# Mutational analysis of a nanobody against a bacterial Sel1 repeat family protein

The target, a bacterial Sel1 repeat family protein, has the sequence: MMNSFNEAIDPVLLCKVSCGDIPATVELGEIFYQQQRYGFATSLFRLASKQGDQKATERLADIDRLIYSHKTEQEG

The starting binder is a nanobody of 125 residues: QVQLVETGGGLVQPGGSLRLSCTASGFTSSSALSNWVRQAPGKGLEWLSGIFAELGNIYYADSVKGRFTISRDNAKNTLYLQMNSLQPDDTAVYFCAKVPLYPDDEYLGGADTIWGQGTQVTVSS

The two are predicted to dock like this:
């Protein structure tokens, strides 16, 4: 379903994420989020959220709601 | 506990070669953005190369393209940096650094970037 990450990910973006650039970390997290790769997205958003990034914090809440909703439906 | 240990540093003459190794233990994710980073005396960190293990993407800084090669051995949980044509400006402490990335079928936790202690590379006549 999802496209290959090799073709979608700019090497410059990956370099910036490795260097701790917060906007780049959020951008990569958003790429994974839009691809529904919530594990990878969560990993990146937590790094940015720890440094105070508000969009990353909101995305973590969004992901929590998606995951919690699925668990509640399965258990309930 | 998670630990990254770099080895392979040392003293080499200009034009020489070294191979650095970074062995990880206790690492809980099957995926990471793995990097080699250096810090020259009195300078900031310089990202040199990275590999996104699950996707196989490999990137190099312009300063090391053609001279340095990143590779990995998953069976040994080891990351390598082959450094050729070394010059005095390559003198630095070299670190491996890993950003854990958790696929959906693993624990949905976040973890800080994990750094090794570094290995000294000195290029001198």
């Amino acid at each position: 379903m999802m496209n290959s990450f090799n073709e979608a990910i700019d090497p410059v973006l990956l370099c910036k994420v490795s260097c701790g650039d917060i906007p780049a970390t959020v951008e990569l997290g958003e790429i994974f989020y839009q691809q529904q790769r919530y594990g990878f997205a969560t990993s990146l958003f937590r790094l940015a959220s720890k440094q105070g990034d508000q969009k990353a914090t909101e995305r973590l809440a969004d992901i929590d709601r998606l995951i919690y909703s699925h668990k509640t439906e399965q258990e309930g | 506990q998670v630990q990254l240990v770099e080895t392979g540093g040392g003293l080499v003459q200009p034009g020489g070669s070294l191979r650095l190794s970074c062995t990880a233990s206790g690492f809980t994710s099957s995926s990471a953005l793995s990097n080699w980073v250096r810090q020259a005396p009195g300078k900031g960190l310089e990202w040199l190369s990275g590999i996104f293990a699950e996707l196989g993407n490999i990137y190099y800084a312009d300063s090391v393209k053609g001279r340095f090669t990143i590779s990995r051995d998953n069976a040994k949980n080891t990351l390598y940096l082959q450094m050729n044509s070394l010059q005095p400006d390559d003198t630095a402490v070299y670190f491996c650094a890993k950003v854990p990335l958790y696929p959906d079928d693993e624990y949905l936790g976040g973890a800080d970037t994990i750094w090794g202690q570094g290995t000294q590379v000195t290029v001198s006549s």

The site is largely helical. In the starting model, the binder's CDR1, CDR2 and framework cover a patch around target Leu14, Val17 and Ser18. CDR2 also reaches target Phe32, Arg37 and Phe40, while CDR3 lies along target Phe40, Ser43, Leu44 and Lys50.

All structures and effects on binding described here are computational judgements about a predicted interface, not measurements. Numbering is sequential along each chain and follows no antibody scheme. Each round mutates the best binder so far, called the reference, and is compared with it.

## Round 1: N57F/D112W

N57F/D112W is best described as a loss for predicted binding. In the reference, binder Asn57 in CDR2 rests against target Leu14, and Asp112 in CDR3 forms a salt bridge with target Lys50. The variant cannot be placed reliably on the target. Lost charge or added bulk could be responsible, but the two mutations are not separated.

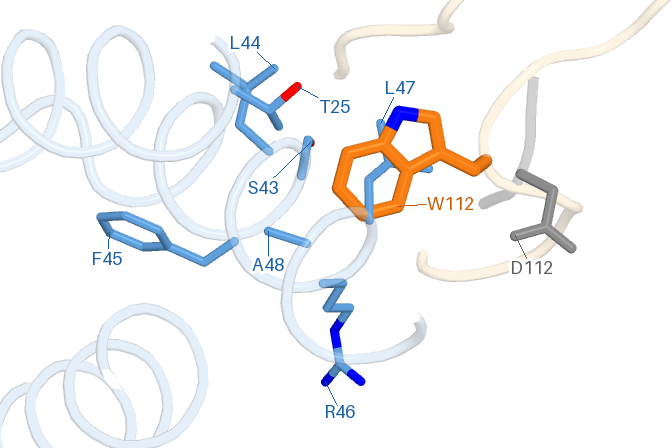
D112W laid onto the reference pose, with the old side chain in gray, the new one in orange and target residues, including Ser43, Arg46 and Leu47, in blue. Dashes in these pictures mark polar contacts in a single prediction; the text goes by what most predictions agree on, which may be fewer bonds.

## Round 2: N35D/D112G

In short, the prediction for N35D/D112G is much worse binding. Binder Asn35 in CDR1 hydrogen-bonds to target Ser18, and aspartate replaces its amide with a charged group that cannot donate such a bond. Glycine at 112 meanwhile removes the partner of target Lys50. Two polar contacts are thus at risk together, and no dependable pose emerges.

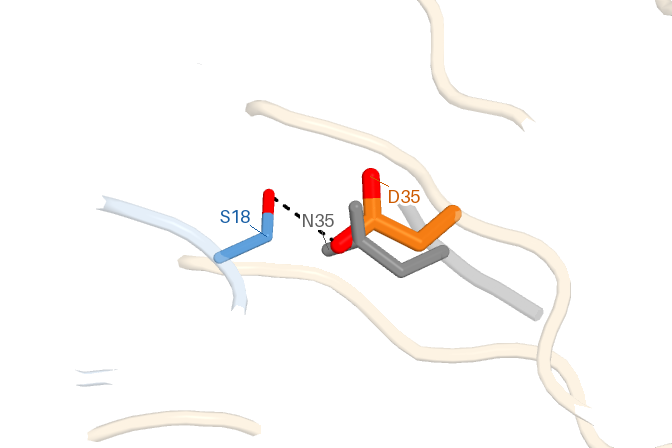
The binder mutation N35D beside target Ser18.

## Round 3: L33F

Evaluated in the model, L33F hurts binding. Binder Leu33 in CDR1 makes a nonpolar contact with target Val17, whereas the phenylalanine variant has an uncertain pose. Both side chains are hydrophobic, so the difficulty probably lies in the size and rigidity of the ring.

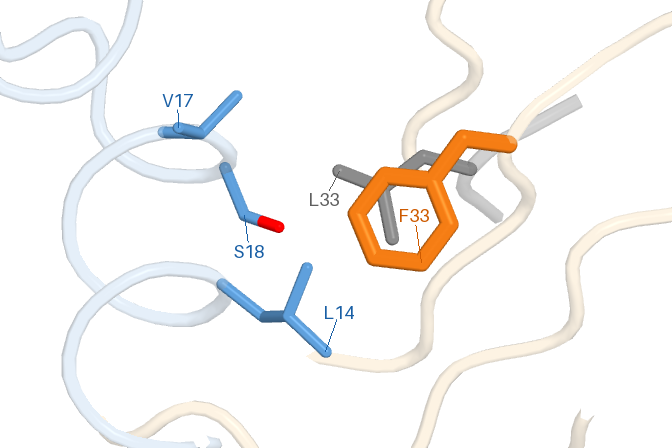
L33F with target Leu14, Val17 and Ser18.

## Round 4: D104S/D112F

Swapping in D104S/D112F is expected to leave a weaker binder. Binder Asp104 in CDR3 only grazes target Gly39, while Asp112 pairs with target Lys50. The variant has no trustworthy pose. Losing the salt bridge is a plausible cause, although a contribution from D104S cannot be excluded.

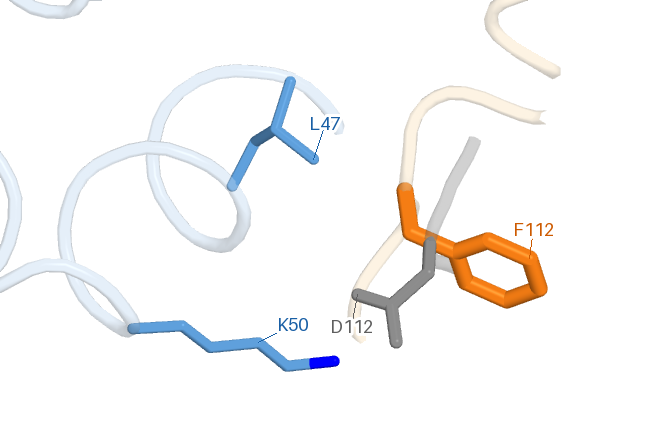
D112F with target Leu47 and Lys50.

## Round 5: Y59V

The Y59V variant is predicted to bind less tightly than the reference. Binder Tyr59 in CDR2 lies against target Pro11 and Leu14, and with valine the model no longer settles on a pose. A short, branched side chain probably cannot span the surface that the ring covers.

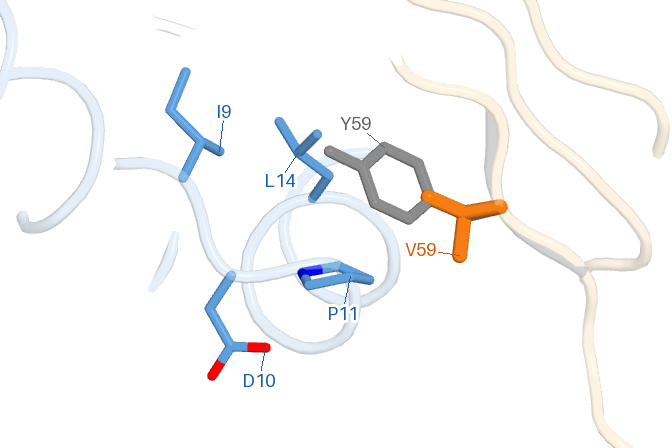
Y59V laid onto the reference pose, with target Ile9, Asp10, Pro11 and Leu14.

## Round 6: Y102G

Y102G counts as a gain for predicted binding and is carried forward. Binder Tyr102 in CDR3 uses its backbone to hydrogen-bond with target Ser43 and the backbone of target Phe40. Glycine keeps only the first bond, but binder Asp105 now touches and hydrogen-bonds to target Ser43, and binder Glu54 gains packing against target Arg37. Glycine's flexibility may let the loop settle more favorably along the helix.

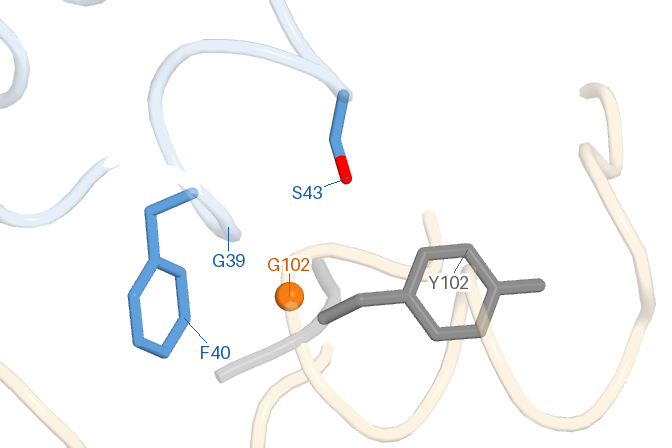
Y102G with target Gly39, Phe40 and Ser43.

## Round 7: N57S

For N57S, the prediction is better binding, and the mutation joins Y102G in the reference. Before the change, binder Asn57 hydrogen-bonds to the backbone of target Ile9 and leans on target Ile9 and Leu14. Serine retains the bond and gives up the packing, which suggests that a small polar side chain is sufficient here and fits more easily.

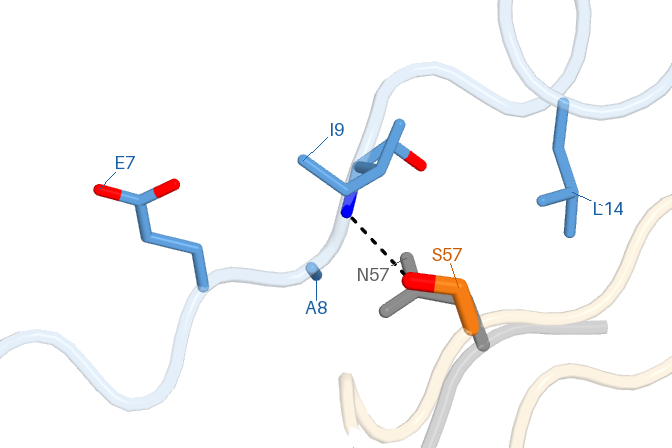
N57S with target Glu7, Ala8, Ile9 and Leu14.

## Round 8: N35Y

On evaluation, N35Y severely harms modelled binding. The hydrogen bond from binder Asn35 to target Ser18 gives way to simple packing by tyrosine, and binder Leu33 loses contact with target Leu14. The ring seems a poor substitute for a compact amide matched to the serine hydroxyl.

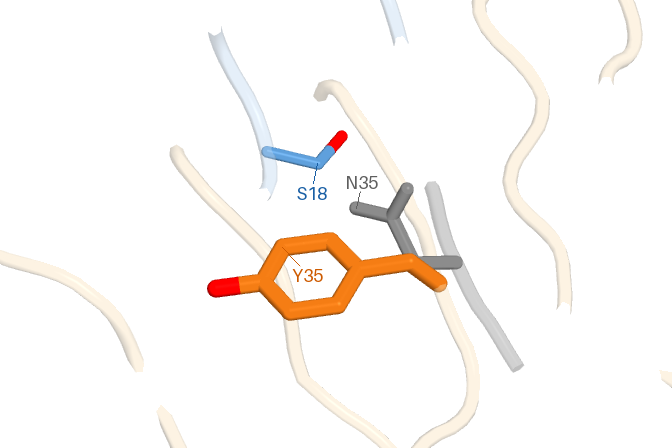
N35Y beside target Ser18.

## Round 9: G109E

Introducing G109E is expected to make the binder much weaker. Neither glycine nor glutamate at this CDR3 position holds a steady contact with the target, although binder Glu54 loses its packing against target Arg37. Local contacts do not explain so large an effect; the loop may need glycine's conformational freedom.

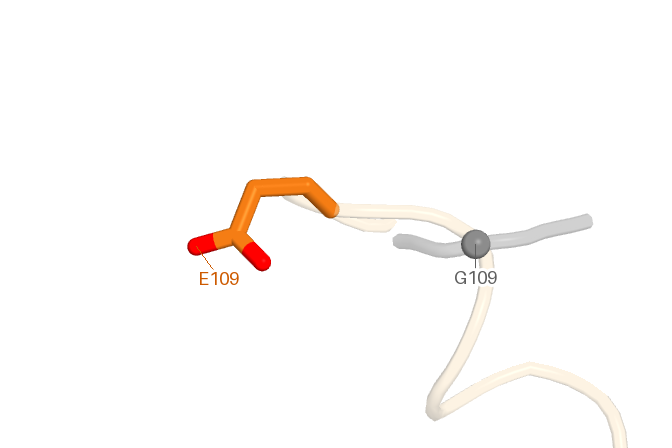
G109E, with the reference binder laid onto the new pose and no target residue close enough to draw.

## Round 10: L108Y

The L108Y variant should, by prediction, bind far less tightly than the reference. Binder Leu108 in CDR3 has no stable target contact, and tyrosine merely brushes target Thr42, Ser43 and Arg46. Meanwhile binder Asp105 loses its hold on target Ser43, and binder Glu54 its packing against target Arg37. The ring appears to displace useful interactions while adding little.

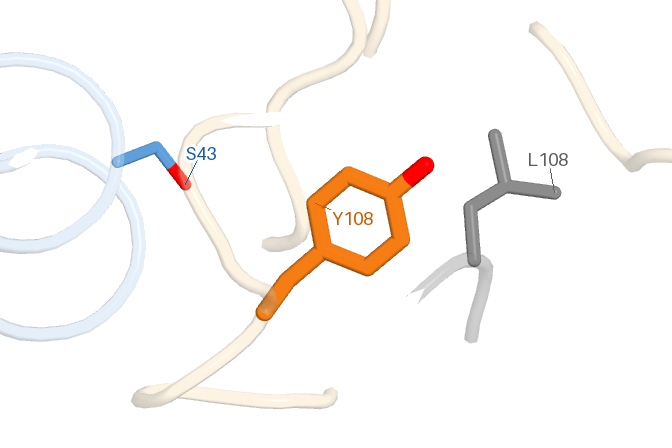
L108Y near target Ser43, with the reference binder laid onto the new pose.

## Round 11: T113R

T113R can be called neutral for predicted binding and is not kept. Binder Thr113 in CDR3 makes no consistent contact, whereas arginine reaches the backbone of target Ser18 with a hydrogen bond. The cost of ordering a long, flexible side chain may offset that bond.

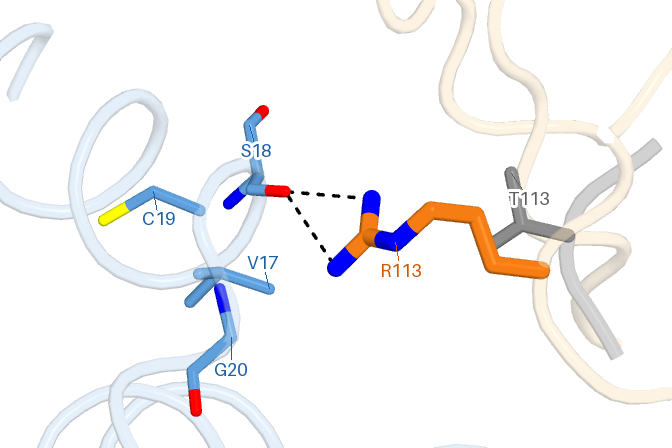
T113R with target Val17, Ser18, Cys19 and Gly20.

## Round 12: L33F in the N57S/Y102G background

The computed verdict on L33F here is much worse binding. Binder Leu33 now sits against target Leu14, Val17 and Ser18, and phenylalanine again leaves the pose unresolved. Agreement across two backgrounds supports the inference that this patch suits leucine's shape better than an aromatic ring.

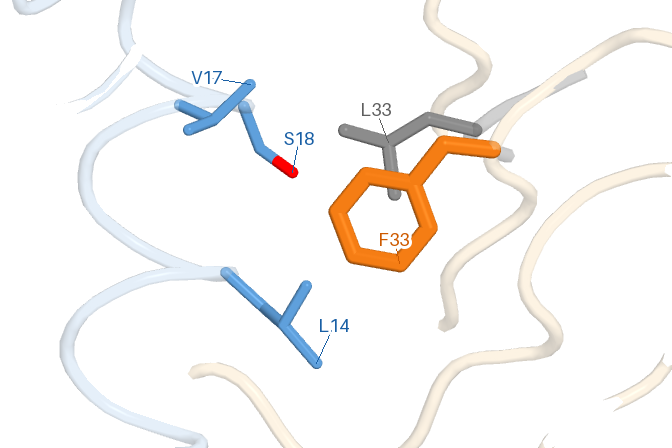
L33F among target Leu14, Val17 and Ser18.

## Round 13: E106Y

When modelled, E106Y greatly impairs binding. Binder Glu106 in CDR3 has no lasting target contact, while tyrosine packs against target Thr42 and the backbone of binder Gly110 gains a hydrogen bond to target Lys50. However, binder Pro103 leaves target Phe40, and binder Asp105 loses both its bond and its packing with target Ser43. The lost contacts apparently outweigh the new ones.

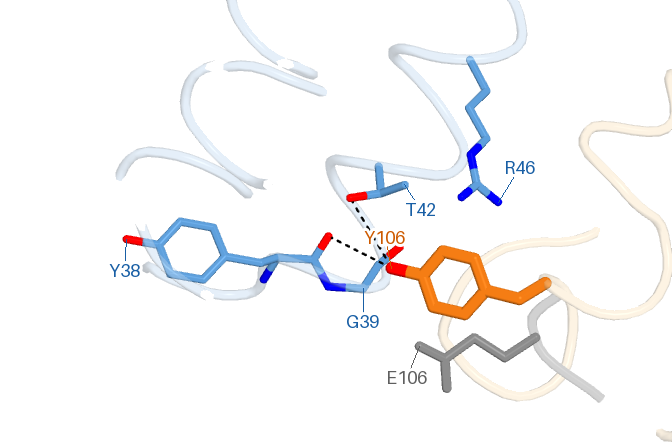
E106Y with target Tyr38, Gly39, Thr42 and Arg46.

## Round 14: D112Y

Substituting D112Y yields a far weaker binder in the prediction. Tyrosine cannot reproduce the salt bridge from binder Asp112 to target Lys50, and the complex has no reliable arrangement. Position 112 changes alone here, which strengthens the inference that losing its aspartate contributes to the results of rounds 1, 2 and 4.

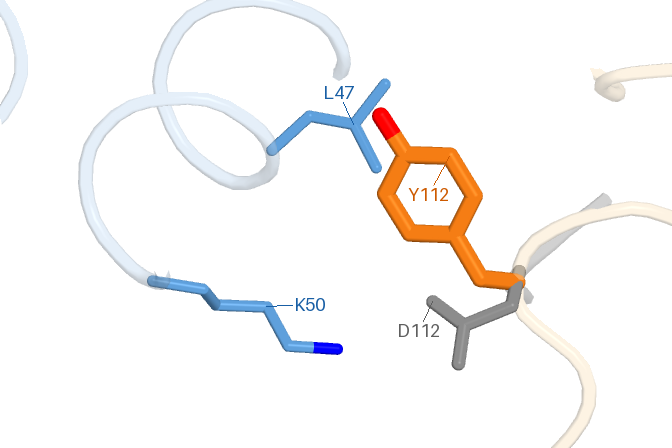
D112Y laid onto the reference pose, with target Leu47 and Lys50.

## Round 15: D105N

The D105N variant is expected to bind much less tightly than the reference. Binder Asp105 in CDR3 packs and hydrogen-bonds with target Ser43 and forms a salt bridge with target Arg46; asparagine sustains none of these. The pose shifts, bringing binder Trp47, Val99 and Pro103 against target Cys15, Ser18 and Gly39, respectively, and parting binder Leu33 from target Ser18. Since the two side chains are similar in size, charge is probably what matters.

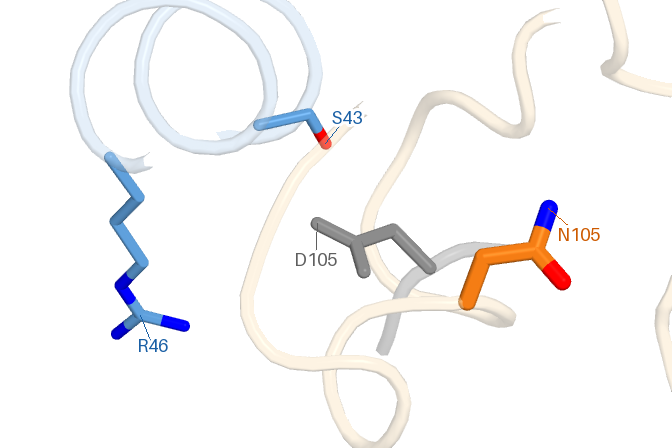
D105N with target Ser43 and Arg46.

## Round 16: S31E

S31E amounts to a large loss for predicted binding. Binder Ser31 in CDR1 touches target Phe40, but glutamate finds no steady partner, and binder Glu54 loses its packing against target Arg37. A longer, charged side chain is plausibly ill suited to lying against this aromatic ring.

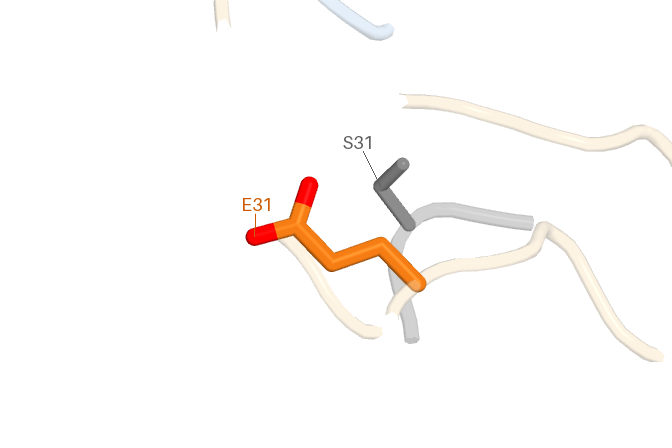
S31E, with the reference binder laid onto the new pose and no target residue near enough to show.

## Round 17: A53V/V99I

Put briefly, A53V/V99I gives better predicted binding, and both mutations are kept. Binder position 53 in CDR2 has no steady target contact as either alanine or valine. In CDR3, binder Val99 only skims target Leu47, whereas isoleucine packs against target Ser18. That contact may explain the gain, but Val53 could help indirectly, and neither mutation is tested alone.

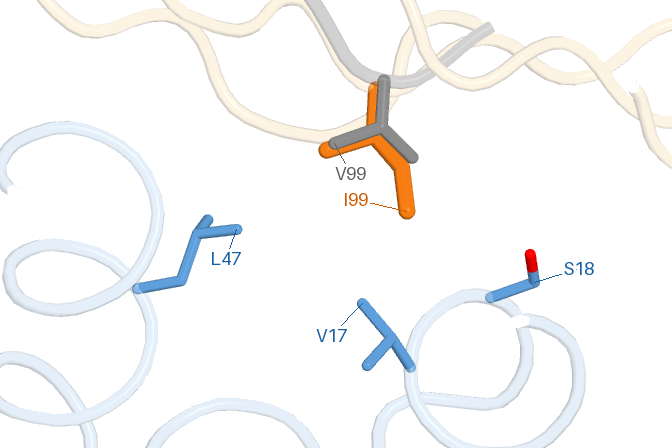
V99I with target Val17, Ser18 and Leu47.

## The A53V/N57S/V99I/Y102G design

The best design overall carries A53V/N57S/V99I/Y102G. Its interface is modelled with confidence, and its predicted binding is far better than that of the starting nanobody.

Its sequence is: QVQLVETGGGLVQPGGSLRLSCTASGFTSSSALSNWVRQAPGKGLEWLSGIFVELGSIYYADSVKGRFTISRDNAKNTLYLQMNSLQPDDTAVYFCAKIPLGPDDEYLGGADTIWGQGTQVTVSS

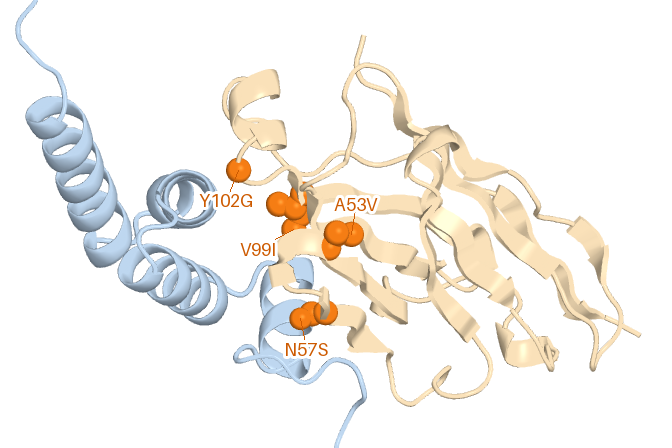
The whole final complex, with the target in pale blue, the binder in pale orange and side chains that differ from the start as orange spheres.

## What the target asks of a binder

The predictions favor closely fitted hydrophobic contacts on two patches. Binder Leu33, Trp47, Tyr59 and Ile99 cover the target surface from Pro11 to Cys19, where the amide of binder Asn35 bonds to target Ser18. Binder Phe52, Leu55, Leu101 and Pro103, helped by the small Ser31, cover target Ile9, Phe32, Phe40 and Leu44. Several of these binder positions are never mutated, so their importance rests on contacts alone.

Around these patches, the predictions favor acidic side chains: binder Glu54 facing target Arg37, Asp105 facing target Ser43 and Arg46, and Asp112 facing target Lys50. The two aspartate salt bridges appear in earlier references but not among the final contacts, so the case for those charges rests on the mutations. Small residues are preferred at binder positions 57 (serine), 102 and 109 (glycine).

The changes to avoid are neutralizing either aspartate, shortening binder Tyr59 to valine, placing glutamate at binder positions 31 or 109, and adding aromatic bulk at 33, 35, 106, 108 or 112. In these models, new contacts do not compensate for disturbing those already made with target Ser18, Phe40 and Ser43, except in Y102G, where one lost backbone bond is accompanied by a firmer hold on target Ser43.